Mutating an antibody Fv against an archaeal Lrp/AsnC family regulator

The target was an archaeal transcriptional regulator of the Lrp/AsnC family, or possibly a single domain of one.

Target sequence: MSRMITYVTLYVAADGEKASEVTRRLKELGFETTLGNHDFAFRWKDRDVTPDVVINFVDRVQSKLKGTGVLMHFTTVS

The binder was an antibody Fv, with this starting sequence: VH: EVQLVESGGGLVQPGGSLRLSCAASGFALDFFEMVWVRQAPGKGLEWVAFIQPILGNTYYADTMKGRFTISRDNSKNTLYLQMNSLRAEDTAVYYCTRYSSSRDLPGVWGQGTLVTVSS VL: DIQMTQSPSSLSASVGDRVTITCSASSSVDYIYWYQQKPGKSPKPWIYRTSNLESGVPSRFSGSGSGTDFTLTISSLQPEDFATYYCQHDGSTDITFGQGTKVEIK

Modelled complex:
């Protein structure tokens, strides 16, 4: 099986934190920028990532971006 | 800038214990796989342990199991290696590493800390 | 468990030579990493995920391969390429390094 990837698409608000600063924070959390349908990717080392692990991860990302005013759409695929 | 700095190495007697630290800056350590690798004088690279991102499952080389413990303190952004029951063959420079995963997320190695196990 | 075997263990070559180092896995792997280490220094990440050069790595270096057989190539050896090169596989529960290849100038 291929290793799991969690993708993020950002929606930024005009009066929220700047996209460049949100990008910087996401990179500090292990996200890389992507091309295509998603803005960012987090590549899991573990091949057997469970839904509970993904939910815990999303909770932690949300906590780290608190107060930025961004909306995030997460998609996890294998 | 992204950096890893190891500390805590030194001279220790066989059977003794030592705790190594690796201070990380420029990234959130608990979101990355973090690795200890060692190199005995004049020898190649040998994996010691790693800790997975997020939930933090830990894995060890067979010869270190039961003697070494990898851990992290997210509030200090620091990785640890607790080494117990040390033997002469544990003498090495110990490196803390983060893997490259992309152009955005380059690989990083510390400069290493020397552990000498000698009676 | 996957074993990584590098060949050759050492080599001597002249400036300008094409140098090829191989890394063979005991079973199929997705990708590998390469590291350069100079005497007295920590290893430097050099090539990630088989073929991607780390920042600052000269374009004379390349990586290729798939399955069990991987190579690092230096198209025109330079004096600063004097080093030991390690390949490495990052498995889901273990990590394996090759034994290293020392590159010396004649």
């Amino acid at each position: 099986m291929s290793r799991m990837i969690t993708y993020v698409t950002l929606y930024v608000a005009a009066d929220g934190e700047k996209a460049s600063e949100v990008t910087r924070r996401l990179k500090e959390l292990g996200f890389e920028t992507t091309l295509g349908n998603h803005d960012f990717a987090f590549r899991w080392k573990d091949r057997d990532v469970t839904p509970d692990v993904v939910i815990n991860f999303v909770d932690r990302v949300q906590s780290k971006l608190k107060g930025t005013g961004v909306l995030m759409h997460f998609t996890t695929v294998s | 800038e992204v950096q890893l700095v190891e500390s805590g190495g030194g001279l220790v007697q066989p059977g003794g214990s030592l705790r190594l630290s690796c201070a990380a800056s420029g990234f959130a350590l608990d979101f990355f796989e973090m690795v200890w690798v060692r190199q005995a004088p004049g020898k190649g690279l040998e994996w010691v342990a790693f800790i997975q991102p997020i939930l933090g499952n830990t894995y060890y080389a067979d010869t270190m199991k039961g003697r070494f413990t990898i851990s992290r303190d997210n509030s200090k952004n620091t990785l640890y290696l607790q080494m117990n029951s040390l033997r002469a063959e544990d003498t090495a420079v110990y490196y803390c590493t983060r893997y490259s995963s992309s152009r955005d997320l380059p690989g990083v190695w510390g400069q290493g800390t020397l552990v000498t196990v000698s009676s | 468990d996957i074993q990584m075997t590098q060949s050759p263990s050492s080599l001597s070559a002249s400036v300008g030579d094409r140098v090829t180092i191989t890394c063979s896995a005991s079973s199929s792997v997705d990708y590998i990493y390469w590291y350069q280490q100079k005497p007295g220094k920590s290893p430097k990440p050099w090539i990630y995920r088989t073929s991607n050069l780390e920042s600052g790595v000269p374009s004379r270096f390349s990586g290729s391969g798939s399955g069990t057989d991987f190579t690092l190539t230096i198209s025109s050896l330079q004096p600063e390429d004097f080093a030991t090169y390690y390949c490495q596989h990052d498995g889901s529960t273990d990590i394996t390094f090759g034994q290293g290849t020392k590159v010396e100038i004649k």

Binder residues carry the prefix H: or L: for the heavy or light chain, and unprefixed residues belong to the target. Numbering runs sequentially along each chain, with no antibody numbering scheme. All structures and effects on binding were computed, and none was measured.

The site took in a helix and loop from Lys27 to Thr33, a stretch from Trp44 to Arg47, and a helical face bearing Val53, Phe57, Arg60 and Lys64. The starting Fv met it with all three heavy-chain CDR loops and part of the light chain, and served as the first running best.

Mutant 1. The H:serine 102 to isoleucine variant looked, in the prediction, like a worse binder than the running best. The CDR-H3 serine had rested against Glu32 and hydrogen-bonded to it. Isoleucine spread over Gly30, Phe31 and Glu32 but had no hydroxyl to offer, and H:Asp104 lost its packing on Glu32. The wider greasy contact probably did not repay the loss of a polar partner for the carboxylate.

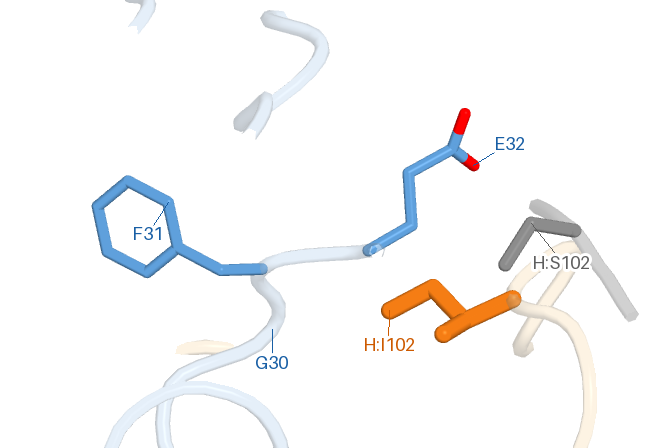
H:serine 102 to isoleucine beside Gly30, Phe31 and Glu32, with the old side chain gray, the new one orange and target residues blue. Dashes in these pictures mark polar contacts in a single prediction; the text follows the consensus of the predictions, so the two can differ.

Mutant 2. The thing to know about L:aspartate 90 to tyrosine is that it weakened the predicted interaction with the target. This CDR-L3 aspartate had formed a salt bridge with Lys45 and a backbone hydrogen bond to Arg3, whereas tyrosine only grazed Lys45. H:Tyr99 moved against that lysine, but the salt bridges from H:Glu33 to Lys45 and H:Asp104 to Lys27 disappeared. Lys45 apparently wanted a countercharge more than an aromatic neighbor.

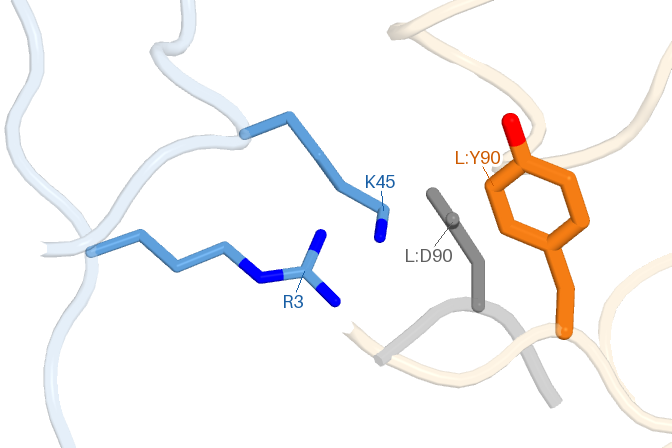
L:aspartate 90 to tyrosine, with Arg3 and Lys45.

Mutant 3. Carrying H:phenylalanine 31 to tyrosine, the binder was predicted to be severely impaired relative to the running best. The CDR-H1 ring had nestled among Leu29, Phe57, Arg60 and Lys64, and the mutant could not be placed reliably on the target. Tyrosine adds only a hydroxyl, which suggests that this patch lacked room or a partner for it.

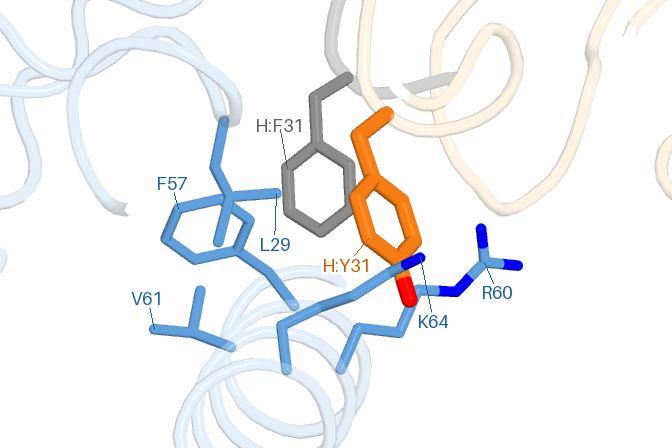
H:phenylalanine 31 to tyrosine, laid onto the earlier pose among Leu29, Phe57, Arg60, Val61 and Lys64.

Mutant 4. The H:methionine 34 to isoleucine variant looked like a better binder in the model and became the running best. Neither side chain made steady contact with the target. Nearby, H:Phe31 gained Val61, and H:Ile54 and H:Leu55 gained Asn56, while H:Leu105 left Lys27. The effect was presumably indirect, with the branched side chain adjusting how the loops sat against the helical face.

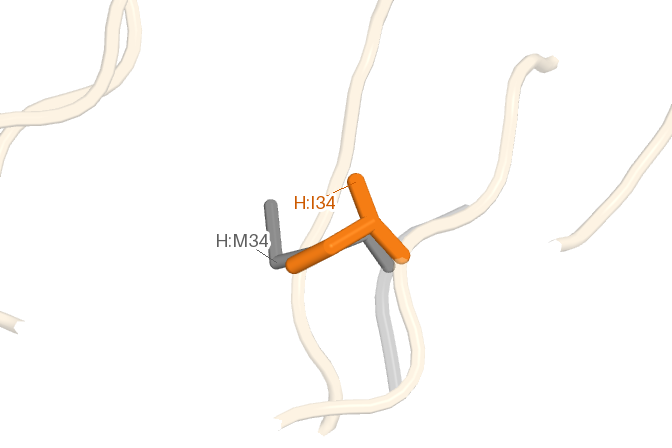
H:methionine 34 to isoleucine, with no target residue near enough to draw.

Mutant 5. Together, H:glutamate 33 to arginine, H:serine 101 to glycine, H:aspartate 104 to serine and L:serine 92 to alanine greatly weakened the predicted interaction. No dependable pose emerged. The original serines had only brushed Glu32 and Asp46, but H:Glu33 had paired with Lys45, and H:Asp104 had paired with Lys27 and hydrogen-bonded to Thr33. Removing both acids and placing arginine near a lysine was a plausible cause, although no mutation was isolated.

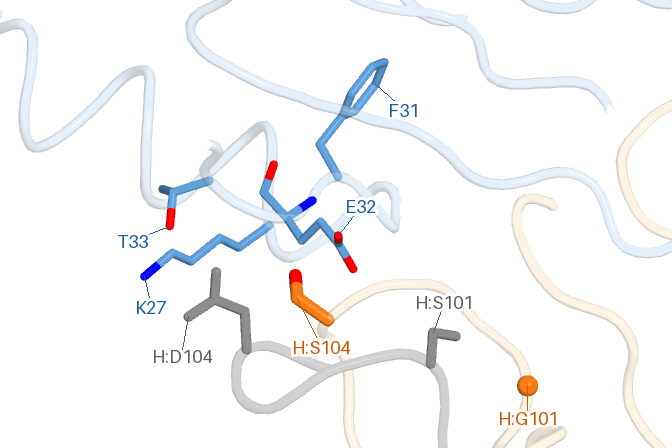
H:aspartate 104 to serine and H:serine 101 to glycine, laid onto the earlier pose near Lys27, Phe31, Glu32 and Thr33.

Mutant 6. With H:phenylalanine 31 to alanine, computed binding fell far below that of the running best. The ring had by now touched Val61 as well as Leu29, Phe57, Arg60 and Lys64, and without it the model found no convincing placement. A methyl group probably left most of this nonpolar patch uncovered.

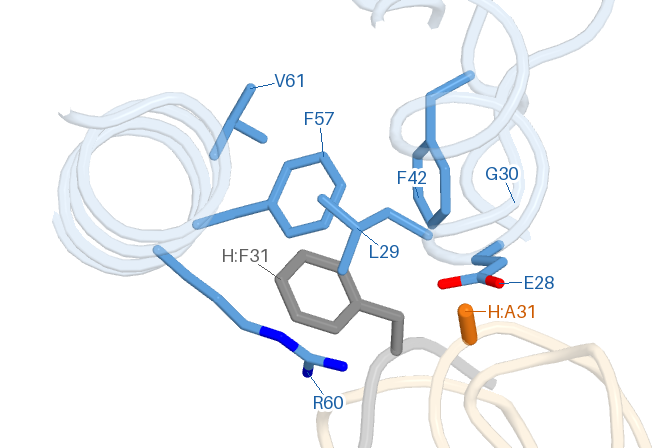
H:phenylalanine 31 to alanine, with surrounding residues including Leu29, Phe57, Arg60 and Val61.

Mutant 7. The variant combining H:serine 102 to glycine, H:aspartate 104 to proline, H:leucine 105 to serine and L:glycine 91 to arginine looked like a far worse binder in the prediction. Its pose was uncertain. The mutations removed the side chains that had engaged Glu32, Lys27, Thr33 and Gly30, and put a positive charge where glycine had skimmed Lys45. Glycine and proline could also have reshaped CDR-H3, and these possible causes could not be separated.

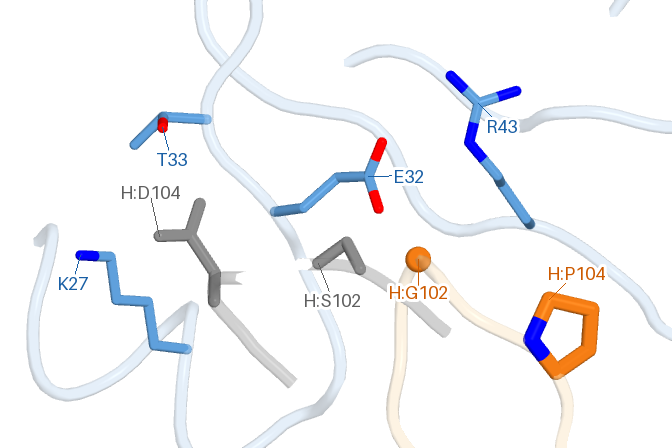
H:aspartate 104 to proline and H:serine 102 to glycine, laid onto the earlier pose near Lys27, Glu32, Thr33 and Arg43.

Mutant 8. The thing to know about H:phenylalanine 31 to glycine is that it sharply weakened the modelled interaction. Again no trustworthy pose was found. Glycine left nothing to fill the space between Leu29 and the Phe57 helix, and may also have loosened the loop.

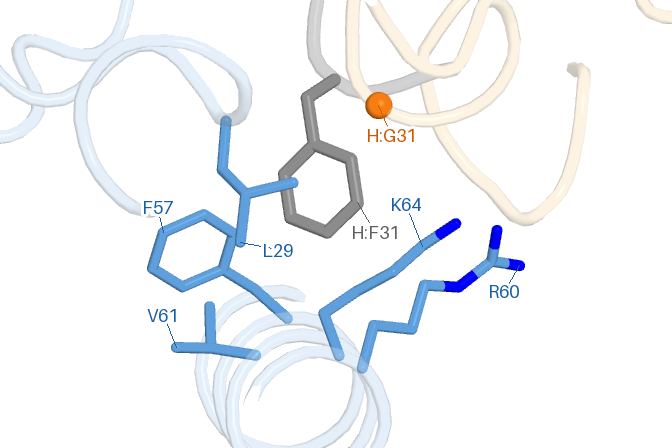
H:phenylalanine 31 to glycine, laid onto the earlier pose beside Leu29, Phe57, Arg60, Val61 and Lys64.

Mutant 9. Carrying H:phenylalanine 31 to threonine, the binder was expected to be heavily impaired compared with the running best. It too lacked a settled position on the target. Threonine restored some bulk, but a short, partly polar branch was evidently no substitute for a flat ring against Leu29, Phe57 and Val61.

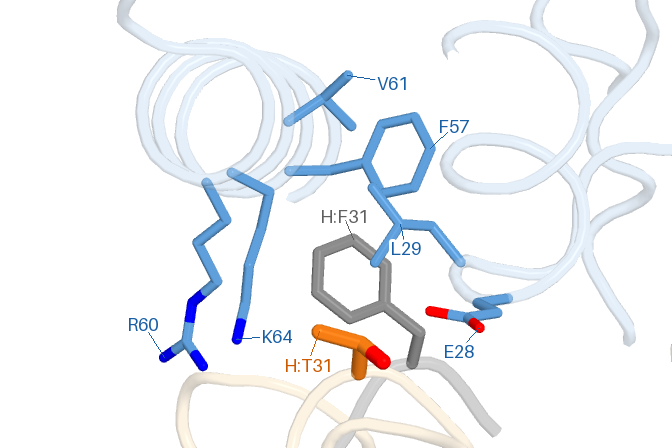
H:phenylalanine 31 to threonine, laid onto the earlier pose near Glu28, Leu29, Phe57, Arg60, Val61 and Lys64.

Mutant 10. The H:phenylalanine 31 to tyrosine variant, now made with H:Ile34 present, looked like a much worse predicted binder than the running best. As before, the ring's contacts gave way to an unreliable pose. Taken with the smaller replacements, this suggested that the patch demanded both the size of phenylalanine and its nonpolar tip.

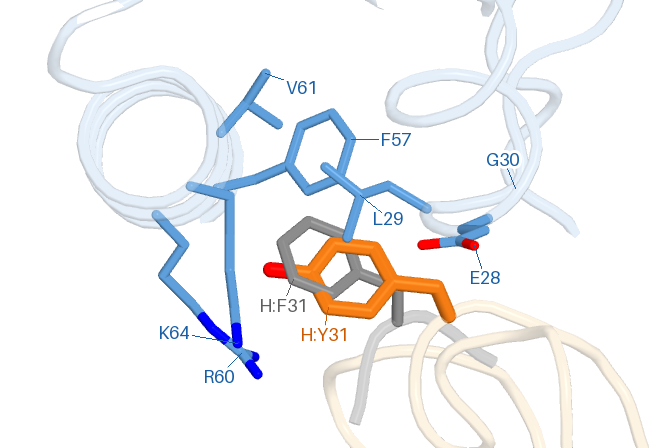
H:phenylalanine 31 to tyrosine, with neighbors including Leu29, Phe57, Arg60, Val61 and Lys64.

Mutant 11. As a set, H:glutamate 33 to valine, H:isoleucine 54 to leucine, H:arginine 103 to lysine and H:leucine 105 to phenylalanine greatly weakened the computed interaction. H:Val33 still lay against Lys45 but could not form the salt bridge. H:Leu54 kept Trp44 and Phe57 while losing Asn56 and Arg60, and H:Phe105 lost the leucine's contact with Gly30. Position H:103 had no steady contact either way. Scattered new packing, including H:Phe50 on Lys45, apparently did not compensate, though no single mutation could be blamed.

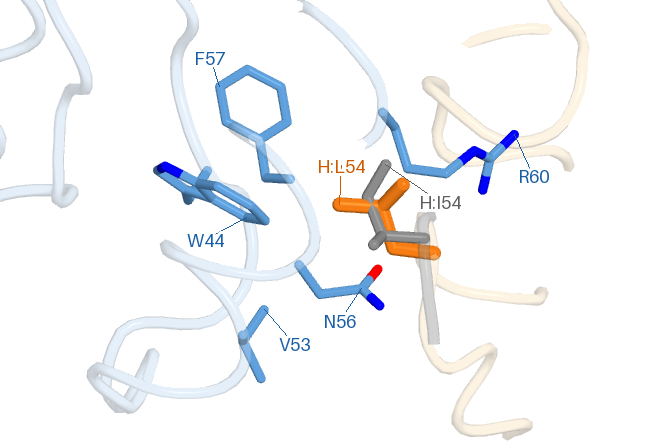
H:isoleucine 54 to leucine, with Trp44, Val53, Asn56, Phe57 and Arg60.

Mutant 12. With H:phenylalanine 50 to tyrosine, the binder was predicted to be badly impaired against the running best. Neither ring at this CDR-H2 position touched the target steadily. H:Gln52 came to rest on Asp46, and H:Ile54 lost its backbone hydrogen bond to Arg60. These modest changes did not explain so large a drop.

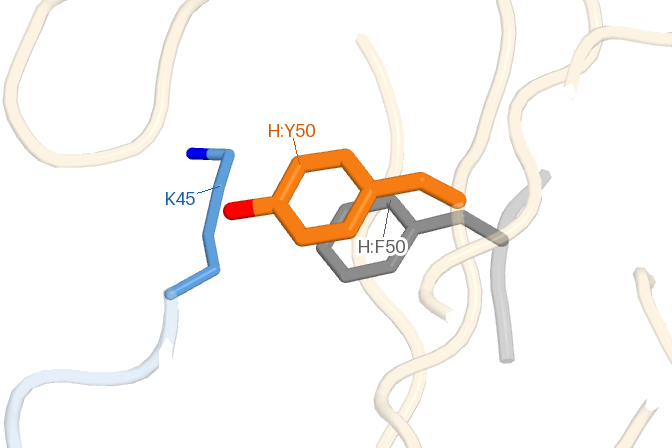
H:phenylalanine 50 to tyrosine, near Lys45.

Mutant 13. The H:isoleucine 54 to threonine variant looked like a worse binder than the running best, as modelled. The CDR-H2 isoleucine had lain across Trp44, Asn56, Phe57 and Arg60. Threonine kept the last two and hydrogen-bonded to Asn56, but lost Trp44 and the backbone bond to Arg60. This partly aromatic surface seemed to prefer hydrocarbon cover to a new polar bond.

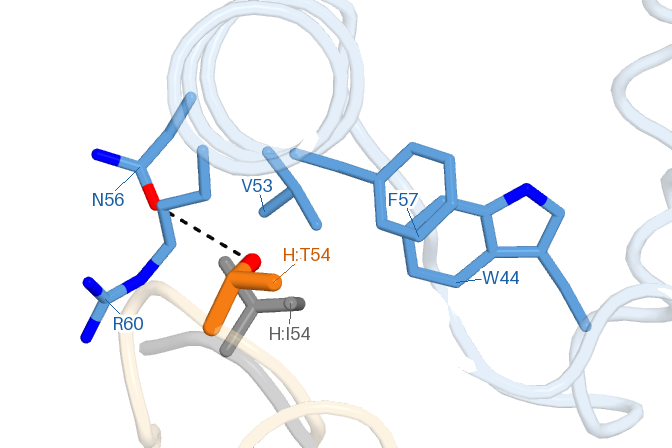
H:isoleucine 54 to threonine, with Trp44, Val53, Asn56, Phe57 and Arg60.

Mutant 14. The thing to know about H:glutamine 52 to threonine is that it strengthened the predicted interaction, so it joined H:Ile34 in the running best. The CDR-H2 glutamine had by then no steady contact, whereas threonine sat against Lys45 and Asp46 and hydrogen-bonded to the latter. H:Phe27 and H:Phe32 gained Glu28, and H:Phe50 gained Lys45. The compact polar side chain probably fitted this charged stretch well enough to outweigh the losses: H:Phe31 left Val61, and H:Ile54 gave up Asn56 and its backbone bond to Arg60.

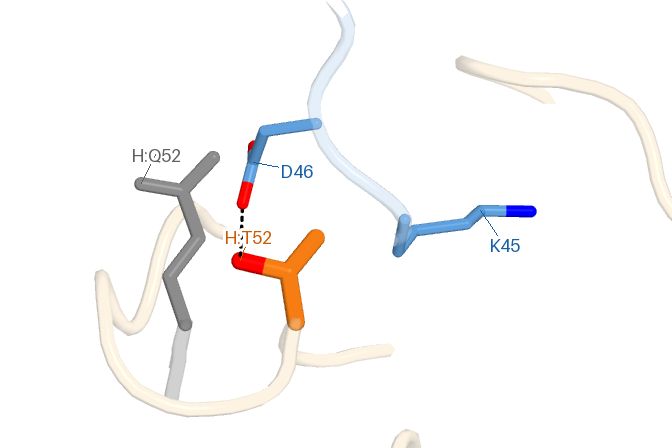
H:glutamine 52 to threonine, beside Lys45 and Asp46.

Mutant 15. Carrying H:threonine 52 to isoleucine, the binder was greatly impaired in computed binding relative to the running best. It could not be positioned with any certainty. Isoleucine branches like threonine but is larger and cannot hydrogen-bond through its side chain to Asp46. Since glutamine had also supported a pose, nonpolar bulk among these charges was the likelier problem than size alone.

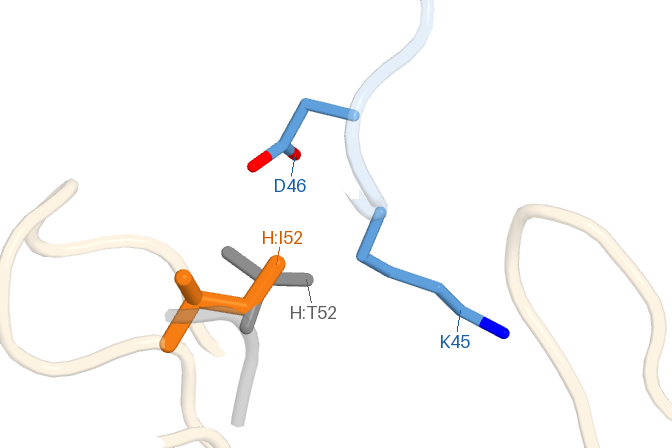
H:threonine 52 to isoleucine, laid onto the earlier pose beside Lys45 and Asp46.

Mutant 16. The variant with H:leucine 55 to aspartate, H:asparagine 57 to leucine, H:tyrosine 99 to aspartate and L:tyrosine 31 to aspartate looked like a better predicted binder and became the running best. The pose shifted. H:Leu55 had touched Asp46 and Val53; the aspartate kept Val53 and hydrogen-bonded to Thr50 and Asn56. H:Leu57 traded the asparagine's hydrogen bond to Asp46 for packing on Thr50. H:Asp99 formed a salt bridge with Lys45 where tyrosine had made no steady contact, while L:Asp31 lost a faint contact with Arg3. Elsewhere, H:Glu33 paired with Arg47 and H:Phe31 regained Val61 and Lys64, as H:Glu33, H:Phe50 and H:Thr52 stopped packing on Lys45. Better charge pairing plausibly helped, but the gain belonged to the whole set.

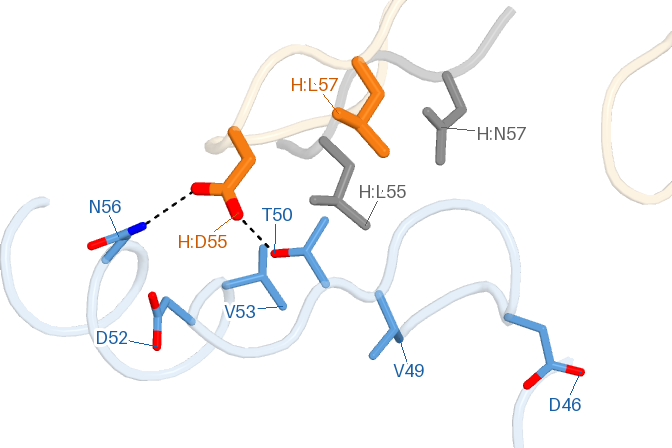
H:leucine 55 to aspartate and H:asparagine 57 to leucine, with neighbors including Asp46, Thr50, Val53 and Asn56.

Mutant 17. The thing to know about H:serine 101 to threonine is that it left the predicted interaction about the same, and it was not kept. The CDR-H3 serine had no steady contact, and threonine just reached Arg43, while H:Glu33 resumed packing on Lys45. The extra methyl group seemed to matter little at this fringe of the interface.

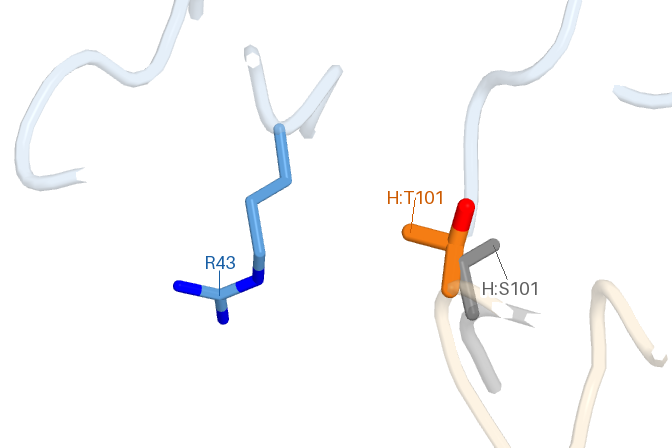
H:serine 101 to threonine, near Arg43.

Mutant 16 was the best design overall. It carried H:Ile34, H:Thr52, H:Asp55, H:Leu57, H:Asp99 and L:Asp31, had a confidently modelled interface, and was predicted to bind far better than the starting Fv.

Final sequence: VH: EVQLVESGGGLVQPGGSLRLSCAASGFALDFFEIVWVRQAPGKGLEWVAFITPIDGLTYYADTMKGRFTISRDNSKNTLYLQMNSLRAEDTAVYYCTRDSSSRDLPGVWGQGTLVTVSS VL: DIQMTQSPSSLSASVGDRVTITCSASSSVDDIYWYQQKPGKSPKPWIYRTSNLESGVPSRFSGSGSGTDFTLTISSLQPEDFATYYCQHDGSTDITFGQGTKVEIK

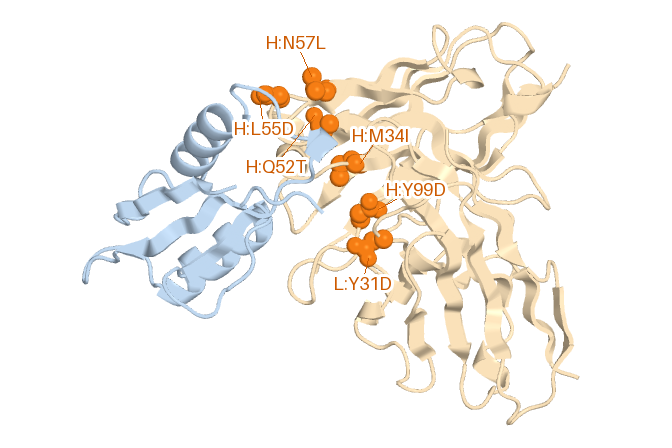
The final complex, with the target pale blue, the binder pale orange and side chains that differ from the start as orange spheres.

For this target, the predictions favored a nonpolar anchor with acidic partners alongside it. The anchor was phenylalanine at H:31, against Leu29, Phe57, Arg60, Val61 and Lys64, supported by isoleucine at H:54 on the same helix and, indirectly, at H:34. Lys45 and Arg47 were met by acids at H:33 and L:90, with H:Asp99 also pairing with Lys45 and H:Asp30 with Arg60, although only L:90 was tested alone. Small polar side chains were favored at H:102, near Glu32, and at H:52, which ended against Asp48. The best design also used aspartates as hydrogen-bonding partners, at H:55 for Thr50 and Asn56 and at H:104 for Thr33. The predictions argued against shrinking H:Phe31, adding a hydroxyl to it or to H:Phe50, making H:54 polar, putting greasy bulk at H:52 or H:102, and stripping acids from around Lys45.